Scientist: The target is the tRNA methyltransferase TrmO from a Candidatus Bathyarchaeota archaeon: MVLLNPVLVQPIGIVRNSLGRRSFNEWEETESEIVVSEEYKEALFRLDEFSHVEVLFYLHEMDKDFRNKIHPTGNPVYPLMGAFATRTPNRPSRIALTTCRLLNIESTVLRVKGLDAYDGSPVIDIKPYTGKAIENIRIPDWLKNLKNKR

The starting design is a 76-residue minibinder: DEVLRRLVRILEENAGSPRVRRLLEQARAAAAGDEEAEEALIEDLLAFSAKYHDSPVRYRLTNDVGEAHGELRARR

Computed backbone of the complex, before any changes:
């Protein structure tokens, strides 16, 4: 077994919103602020030319032990999958990735829509969403069927 | 019933949502012995987990709902 040394990741900002454990619903329409550290203010230059951003954030309130294999949503109607073959938030480094609509940037504060992060979540990184098309996508049938149920 | 009581508790903790409140009403009726409510609940739990399957802010709820669905379905 190879022992991997941890790496230090420096958060660049923090999430501010009304989302908490007891405000579960409607995050798709919820606006959030990402308050970026002043030392990175210049790195936001012209980010508002993009309509969408990818936000990487730390799941600081995840409290379950990691499991290598899970049923998606904990539901055995779905096949047992390796955790990395799912988007489960219960994962070793607790890094989440969400594409959000960028509403505006004022100083060091980004206003976004669709960020599924709790208030106080550390933001690790922000990247512009460039819309690159990916062709010849293959995904398992259970996931195709899940997406079609809505 | 232990599965239904657990599910009721979980849904009560998240009852700020109309969608969760509807599930809660069904779960309470099922816990009281309403077989029609239980059948409807099983179907609606699956739809709920499918809708929110990959959200980190919903992980605890969607995981608990998915487990409850599987347990209720298995005892049909």
């Amino acid at each position: 077994m190879v022992l991997l040394n941890p790496v230090l990741v420096q958060p660049i900002g923090i999430v501010r919103n009304s989302l908490g454990r007891r405000s579960f619903n409607e995050w798709e329409e919820t606006e959030s602020e990402i308050v970026v550290s002043e030392e990175y203010k210049e790195a936001l230059f012209r980010l508002d030319e993009f309509s969408h951003v990818e936000v990487l954030f730390y799941l600081h309130e995840m409290d379950k032990d990691f499991r290598n294999k899970i049923h998606p949503t904990g539901n055995p109607v779905y096949p047992l999958m390796g955790a990395f073959a799912t988007r489960t938030p219960n994962r070793p480094s607790r890094i989440a990735l969400t594409t959000c609509r960028l509403l505006n940037i004022e100083s060091t504060v980004l206003r976004v829509k669709g960020l599924d992060a709790y208030d106080g979540s550390p933001v690790i990184d922000i990247k512009p969403y460039t819309g690159k098309a990916i062709e010849n996508i293959r995904i398992p049938d259970w996931l195709k069927n899940l997406k079609n149920k809505r | 019933d232990e599965v239904l009581r657990r599910l009721v508790r979980i849904l009560e903790e998240n009852a700020g949502s109309p969608r969760v409140r509807r599930l809660l009403e069904q779960a309470r009726a099922a816990a009281a012995g309403d077989e029609e409510a239980e059948e409807a609940l099983i179907e609606d739990l699956l739809a709920f987990s499918a809708k929110y399957h990959d959200s980190p802010v919903r992980y605890r709820l969607t995981n608990d709902v998915g487990e409850a669905h599987g347990e209720l379905r298995a005892r049909r």

What does the site look like?

Colleague: It is mostly loops. The binder's own loop, positions 53 to 58, lies against target W27, D116 and Y118, while binder V20, F48, Y52 and L61 gather around target F24. The binder's last helix runs past target G74 and N75. All structures here are predicted, and every binding outcome is computed from them rather than measured.

Scientist: Is the variant with S to R at position 17 and Y to L at position 59 going to bind worse?

Colleague: Yes, worse, by prediction. Binder S17 hydrogen-bonds to target N25, and binder Y59 rests against target M62, K64, P89 and N90. Leucine may cover that patch less well than an aromatic ring, but the variant has no reliable placement, and either mutation could be responsible.

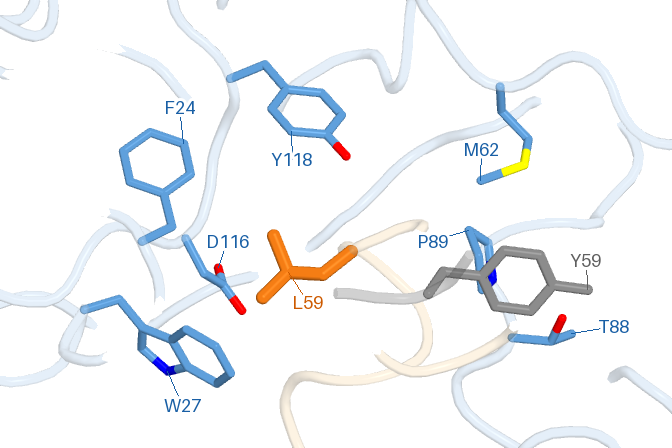
Y to L at position 59, old side chain gray and new orange, with target residues including M62 and P89 in blue. These views use one predicted model apiece and draw its polar contacts as dashes; the text counts only contacts that most of the models share.

Scientist: Assess whether V to P at position 57 damages binding.

Colleague: It doesn't; predicted binding is stable. Proline keeps valine's contacts with target D116, A117 and Y118, including the backbone hydrogen bond to Y118, though it leaves W27. The starting design remains the parent sequence.

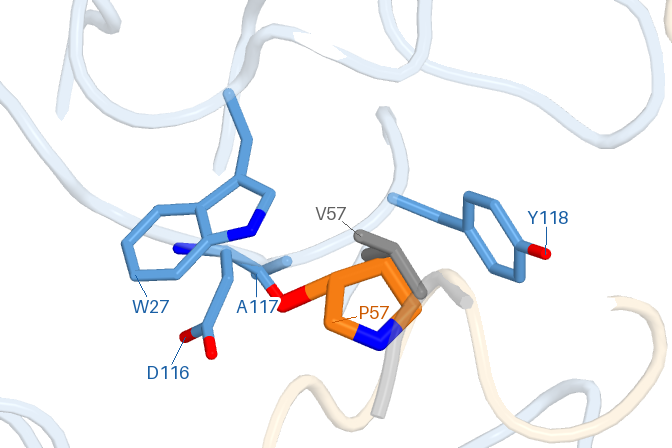
V to P at position 57, with target W27, D116, A117 and Y118.

Scientist: Quick sanity check on R to A at position 73: gain, loss, or wash?

Colleague: A predicted gain, so this becomes the parent sequence. The arginine, in the last helix, only grazes target V77, and alanine makes no steady contact. The contacts don't explain the improvement.

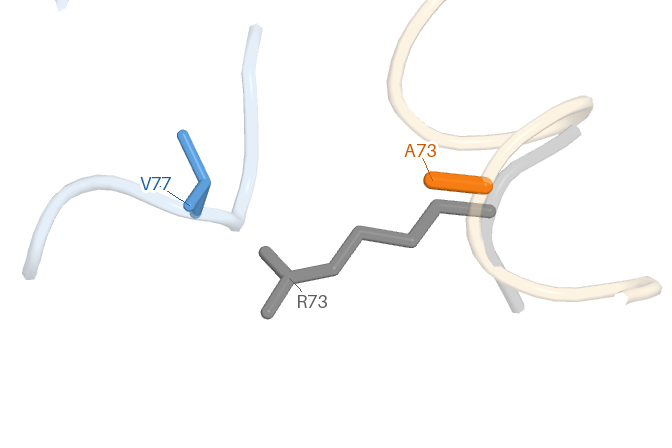
R to A at position 73, with target V77.

Scientist: Briefly, what do E to Q at position 13 and S to V at position 55 do to binding?

Colleague: They impair it, in the prediction. Binder E13 forms a salt bridge with target R22, which neutral glutamine cannot do. Binder S55 brushes target D116, where a branched, nonpolar valine may fit poorly. With no dependable pose for the variant, both explanations are tentative.

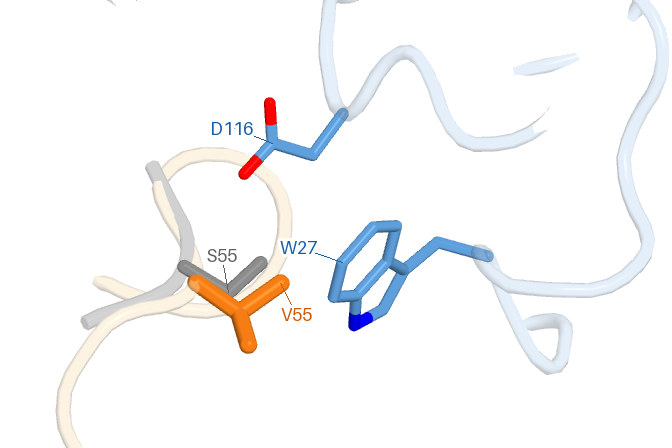
S to V at position 55, with target W27 and D116.

Scientist: Will S to R at position 55 with L to Q at position 61 bind worse?

Colleague: Yes, far worse, as modelled. Arginine puts bulk where serine lightly meets target D116, and glutamine puts a polar group where leucine lies against target F24. Either could disrupt the fit, but the variant cannot be placed with confidence.

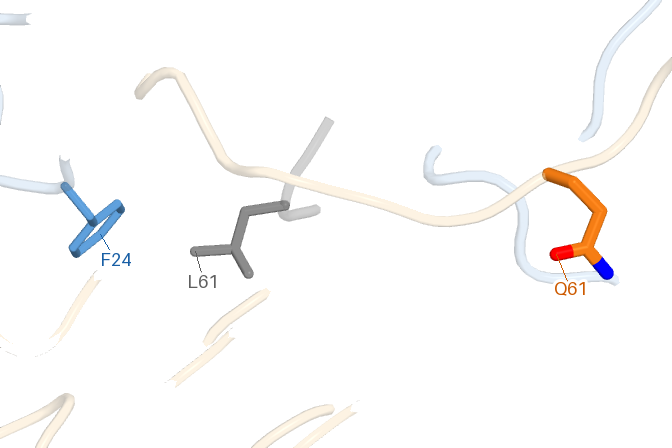
L to Q at position 61, with target F24, the variant overlaid on the parent's pose.

Scientist: Assess whether R to N at position 58 damages binding.

Colleague: It doesn't; predicted binding improves, and the mutation is kept. Like arginine, asparagine touches target F24 and N25 and hydrogen-bonds to the N25 backbone. It adds another bond to N25, and the backbone bond to target Y118 shifts from binder position 57 to 58. The short amide seems to seat this loop more snugly.

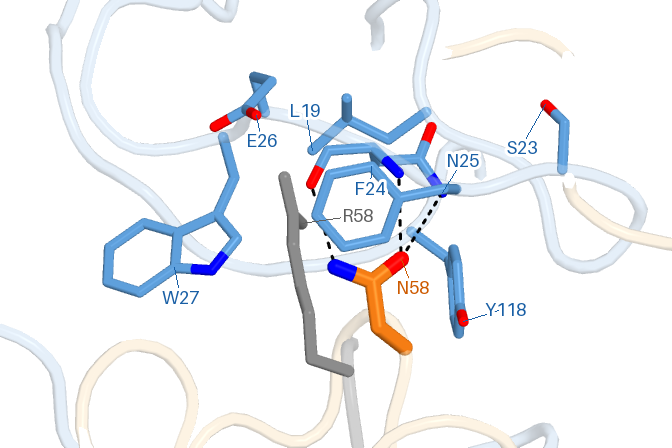
R to N at position 58, with target F24, N25, W27 and Y118.

Scientist: F to Y at position 48 plus N to H at position 58: gain, loss, or wash?

Colleague: A computed loss. Tyrosine only skims target F24, where phenylalanine sits firmly. Histidine still meets that ring but lacks asparagine's hydrogen bonds to target N25 and Y118. Both changes could contribute.

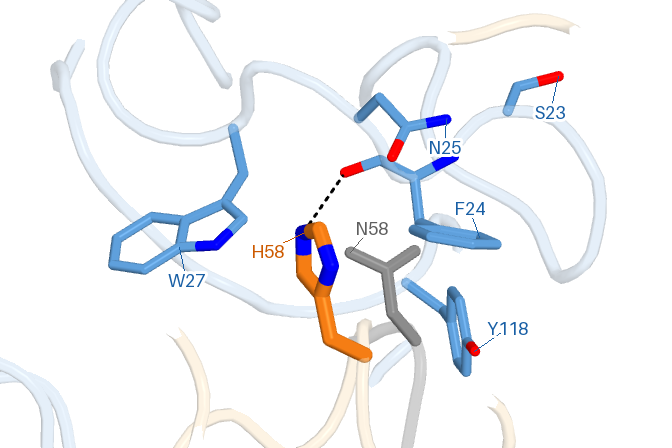
N to H at position 58, with target F24, N25 and Y118.

Scientist: Briefly: V to R at position 57 and binding?

Colleague: It is predicted to impair it. Arginine gains hydrogen bonds to target L115, A117 and Y118 but gives up valine's contacts with N25 and W27. Neighbouring binder S55 and P56 lose some packing too, so a compact fit may matter more here than added bonds.

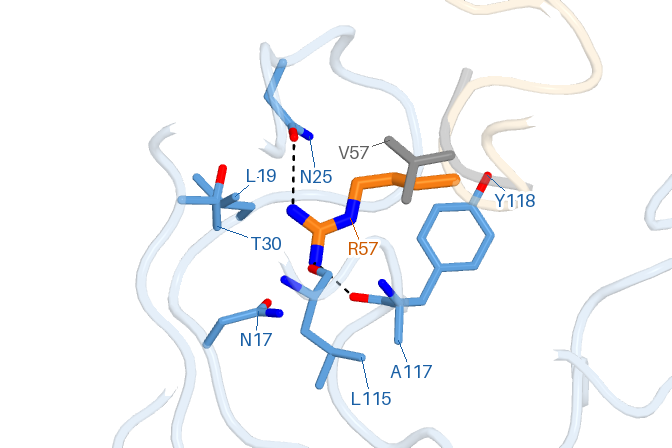
V to R at position 57, with target N25, L115, A117 and Y118.

Scientist: Is S to W at position 17 with S to K at position 55 going to bind worse?

Colleague: Yes, the prediction is worse. Tryptophan touches target F24 as serine does in the parent sequence, but binder V20, F48 and Y52 all lose that ring, perhaps crowded out. Lysine stays against target W27 without serine's hydrogen bonds to W27 and D116. The two effects can't be separated.

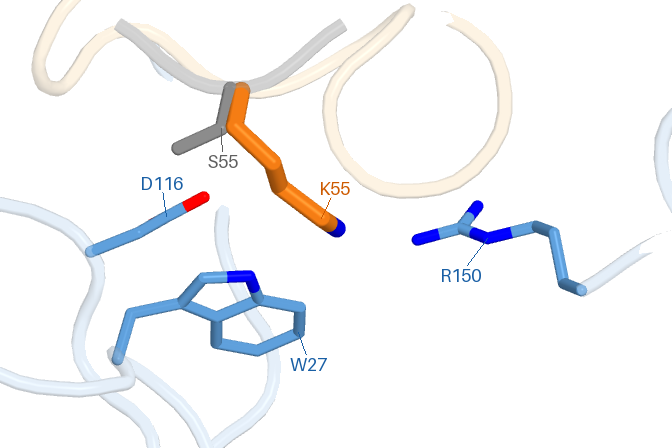
S to K at position 55, with target W27, D116 and R150.

Scientist: Assess whether A to L at position 50 with S to D at position 55 damages binding.

Colleague: It does; predicted binding suffers badly, and no trustworthy pose emerges. Binder A50 sits against target L146, where leucine may be too large. Aspartate replaces a hydrogen-bond partner of target D116 with a like charge, which would plausibly repel it.

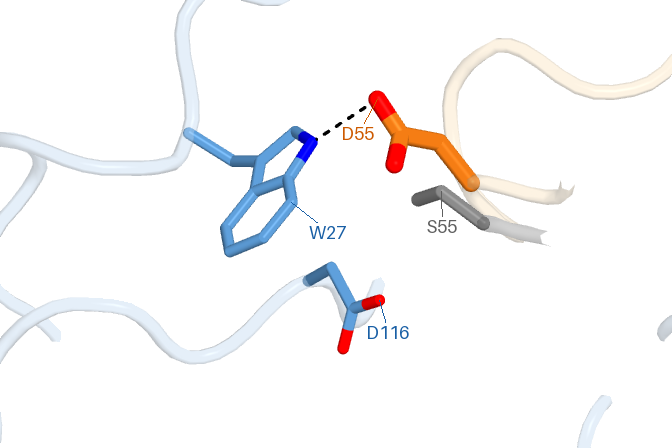
S to D at position 55, with target W27 and D116.

Scientist: Quick check on E to Y at position 67: gain, loss, or wash?

Colleague: A wash, as computed, so glutamate stays. It rests on target G74, whereas tyrosine only brushes T73, G74 and N75. The ring apparently finds little to grip on that target loop.

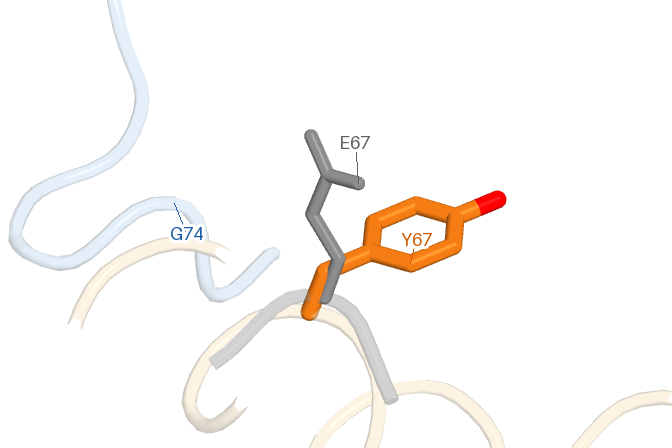
E to Y at position 67, with target G74.

Scientist: Briefly, how do H to K at position 53 and T to I at position 62 affect binding?

Colleague: They improve it in the model, and both enter the parent sequence. Lysine preserves histidine's contacts with target T73 and L146. Isoleucine settles against target T73, which threonine hardly reaches, and binder N14 gains a hydrogen bond to the target's F24 backbone. Fuller nonpolar packing is a plausible reason, though neither mutation is tested alone.

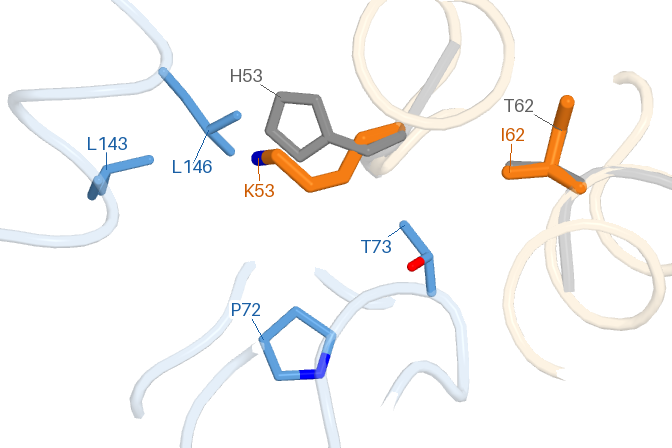
H to K at position 53 and T to I at position 62, with target P72, T73, L143 and L146.

Scientist: Is the variant with K to R at position 51 going to bind worse?

Colleague: No, it is expected to bind about equally. Both side chains form a salt bridge with target E28, so either positive group seems to serve. Lysine stays.

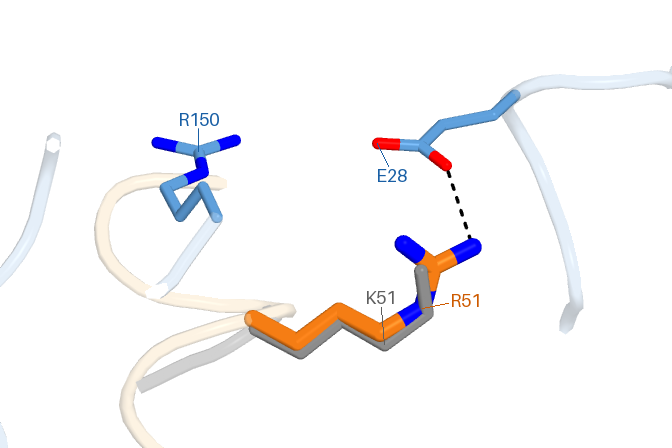
K to R at position 51, with target E28 and R150.

Scientist: Assess whether N to I at position 58 damages binding.

Colleague: It does; modelled binding suffers greatly. Isoleucine touches target F24 and W27, but the position loses its hydrogen bonds to target N25 and Y118. Binder V57 recovers the Y118 bond, yet binder N14, Y52 and S55 also lose bonds. Asparagine appears to organize a wider polar network.

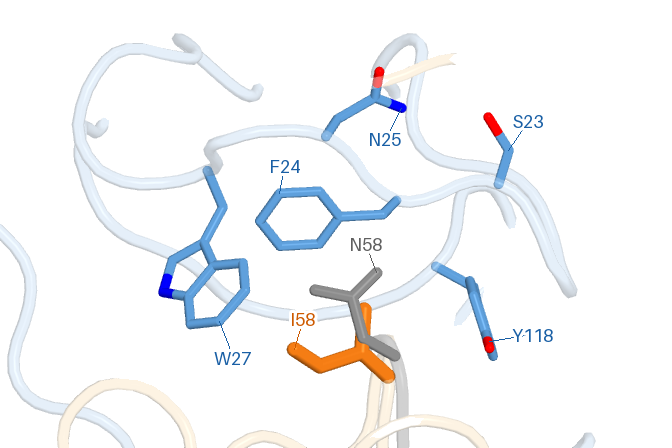
N to I at position 58, with target F24, N25, W27 and Y118.

Scientist: P to K at position 56 with L to I at position 61: gain, loss, or wash?

Colleague: A predicted loss. Lysine keeps proline's contacts with target F57 and L59 and forms a salt bridge with D116, but leaves P89 and approaches the positive R87. Binder S55 loses its hydrogen bonds, perhaps because proline's rigidity shapes the loop. Isoleucine meets target F24 as leucine does, though it may share the blame.

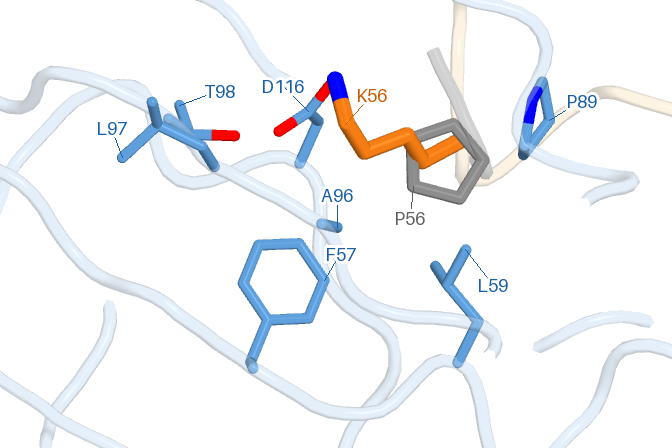
P to K at position 56, with target F57, L59, P89 and D116.

Scientist: Briefly: I to M at position 42 plus N to Q at position 63, and binding?

Colleague: They improve predicted binding, and both are carried forward. Neither residue at binder position 42 steadily touches the target. At 63, a hydrogen bond to the target's G74 backbone gives way to packing against T73. Glutamine's reach may help, or methionine may act within the binder; the contacts don't settle it.

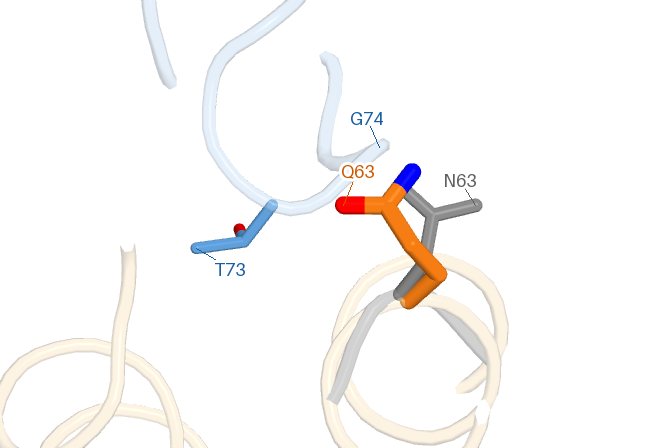
N to Q at position 63, with target T73 and G74.

Scientist: Will L to F at position 61 make binding worse?

Colleague: No, it is predicted to be about equal. Both residues lie against target F24, which seems to accept either hydrophobic partner. The parent sequence keeps leucine.

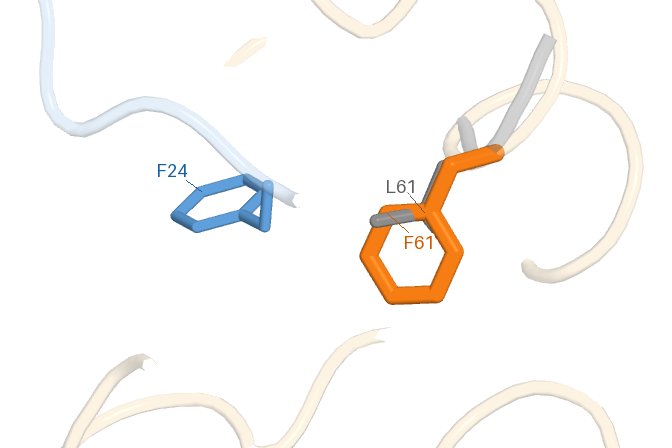
L to F at position 61, with target F24.

Scientist: Assess whether Q to P at position 63 damages binding.

Colleague: It does; computed binding suffers. Glutamine's packing against target T73 becomes glancing contact with K64, T73 and G74. Binder A50 also loses target L146, and binder S55 loses target D116. Proline lacks a backbone hydrogen-bond donor and may distort this helix.

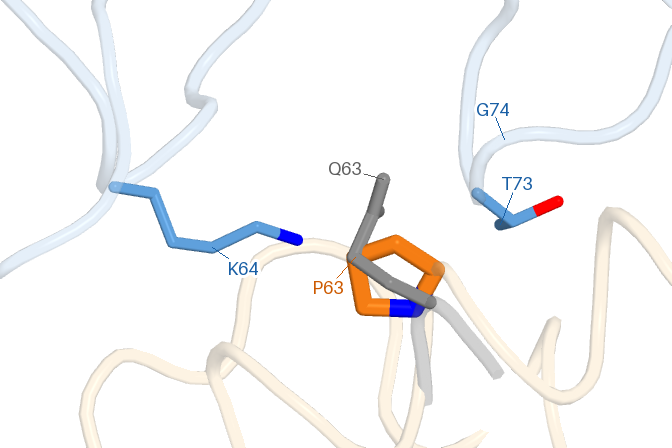
Q to P at position 63, with target K64, T73 and G74.

Scientist: Which design comes out best overall?

Colleague: The one carrying I to M at position 42, H to K at 53, R to N at 58, T to I at 62, N to Q at 63 and R to A at 73. It is predicted to bind far better than the start, with a confidently modelled interface. Its sequence is: DEVLRRLVRILEENAGSPRVRRLLEQARAAAAGDEEAEEALMEDLLAFSAKYKDSPVNYRLIQDVGEAHGELAARR

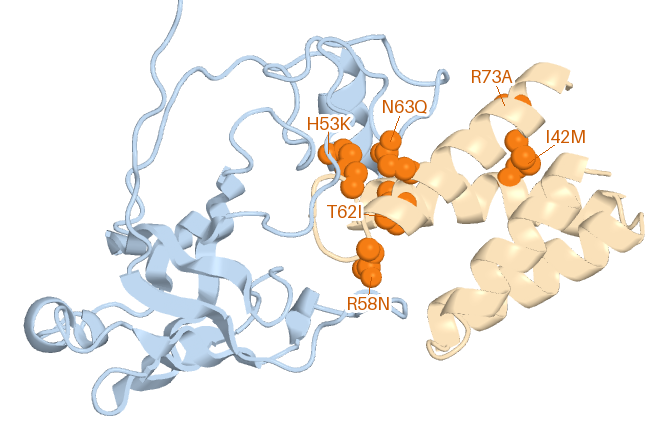
The final complex, target pale blue and binder pale orange, with side chains that differ from the start as orange spheres.

Scientist: So what does this target want from a binder?

Colleague: The predictions favor a compact, closely fitted loop at binder positions 55 to 58. That means serine at 55 to hydrogen-bond with target W27 and D116, proline at 56 against target F57, L59 and P89, valine or proline at 57, and asparagine at 58 to bond with target N25 and Y118. The case for asparagine is clearest, because single mutations isolate it.

Around that loop, they favor hydrophobic cover for target F24 from binder positions 20, 48, 52 and 61, with leucine or phenylalanine at 61. Isoleucine at 62 and glutamine at 63 appear to suit target T73, though each arrives with another mutation. Lysine or arginine at 51 pairs with target E28.

They disfavor isoleucine at 58, arginine at 57 and proline in the helix at 63. Every variant replacing binder S55 or P56 also fares worse, always alongside a second mutation, so added bulk or charge in that loop is probably best avoided.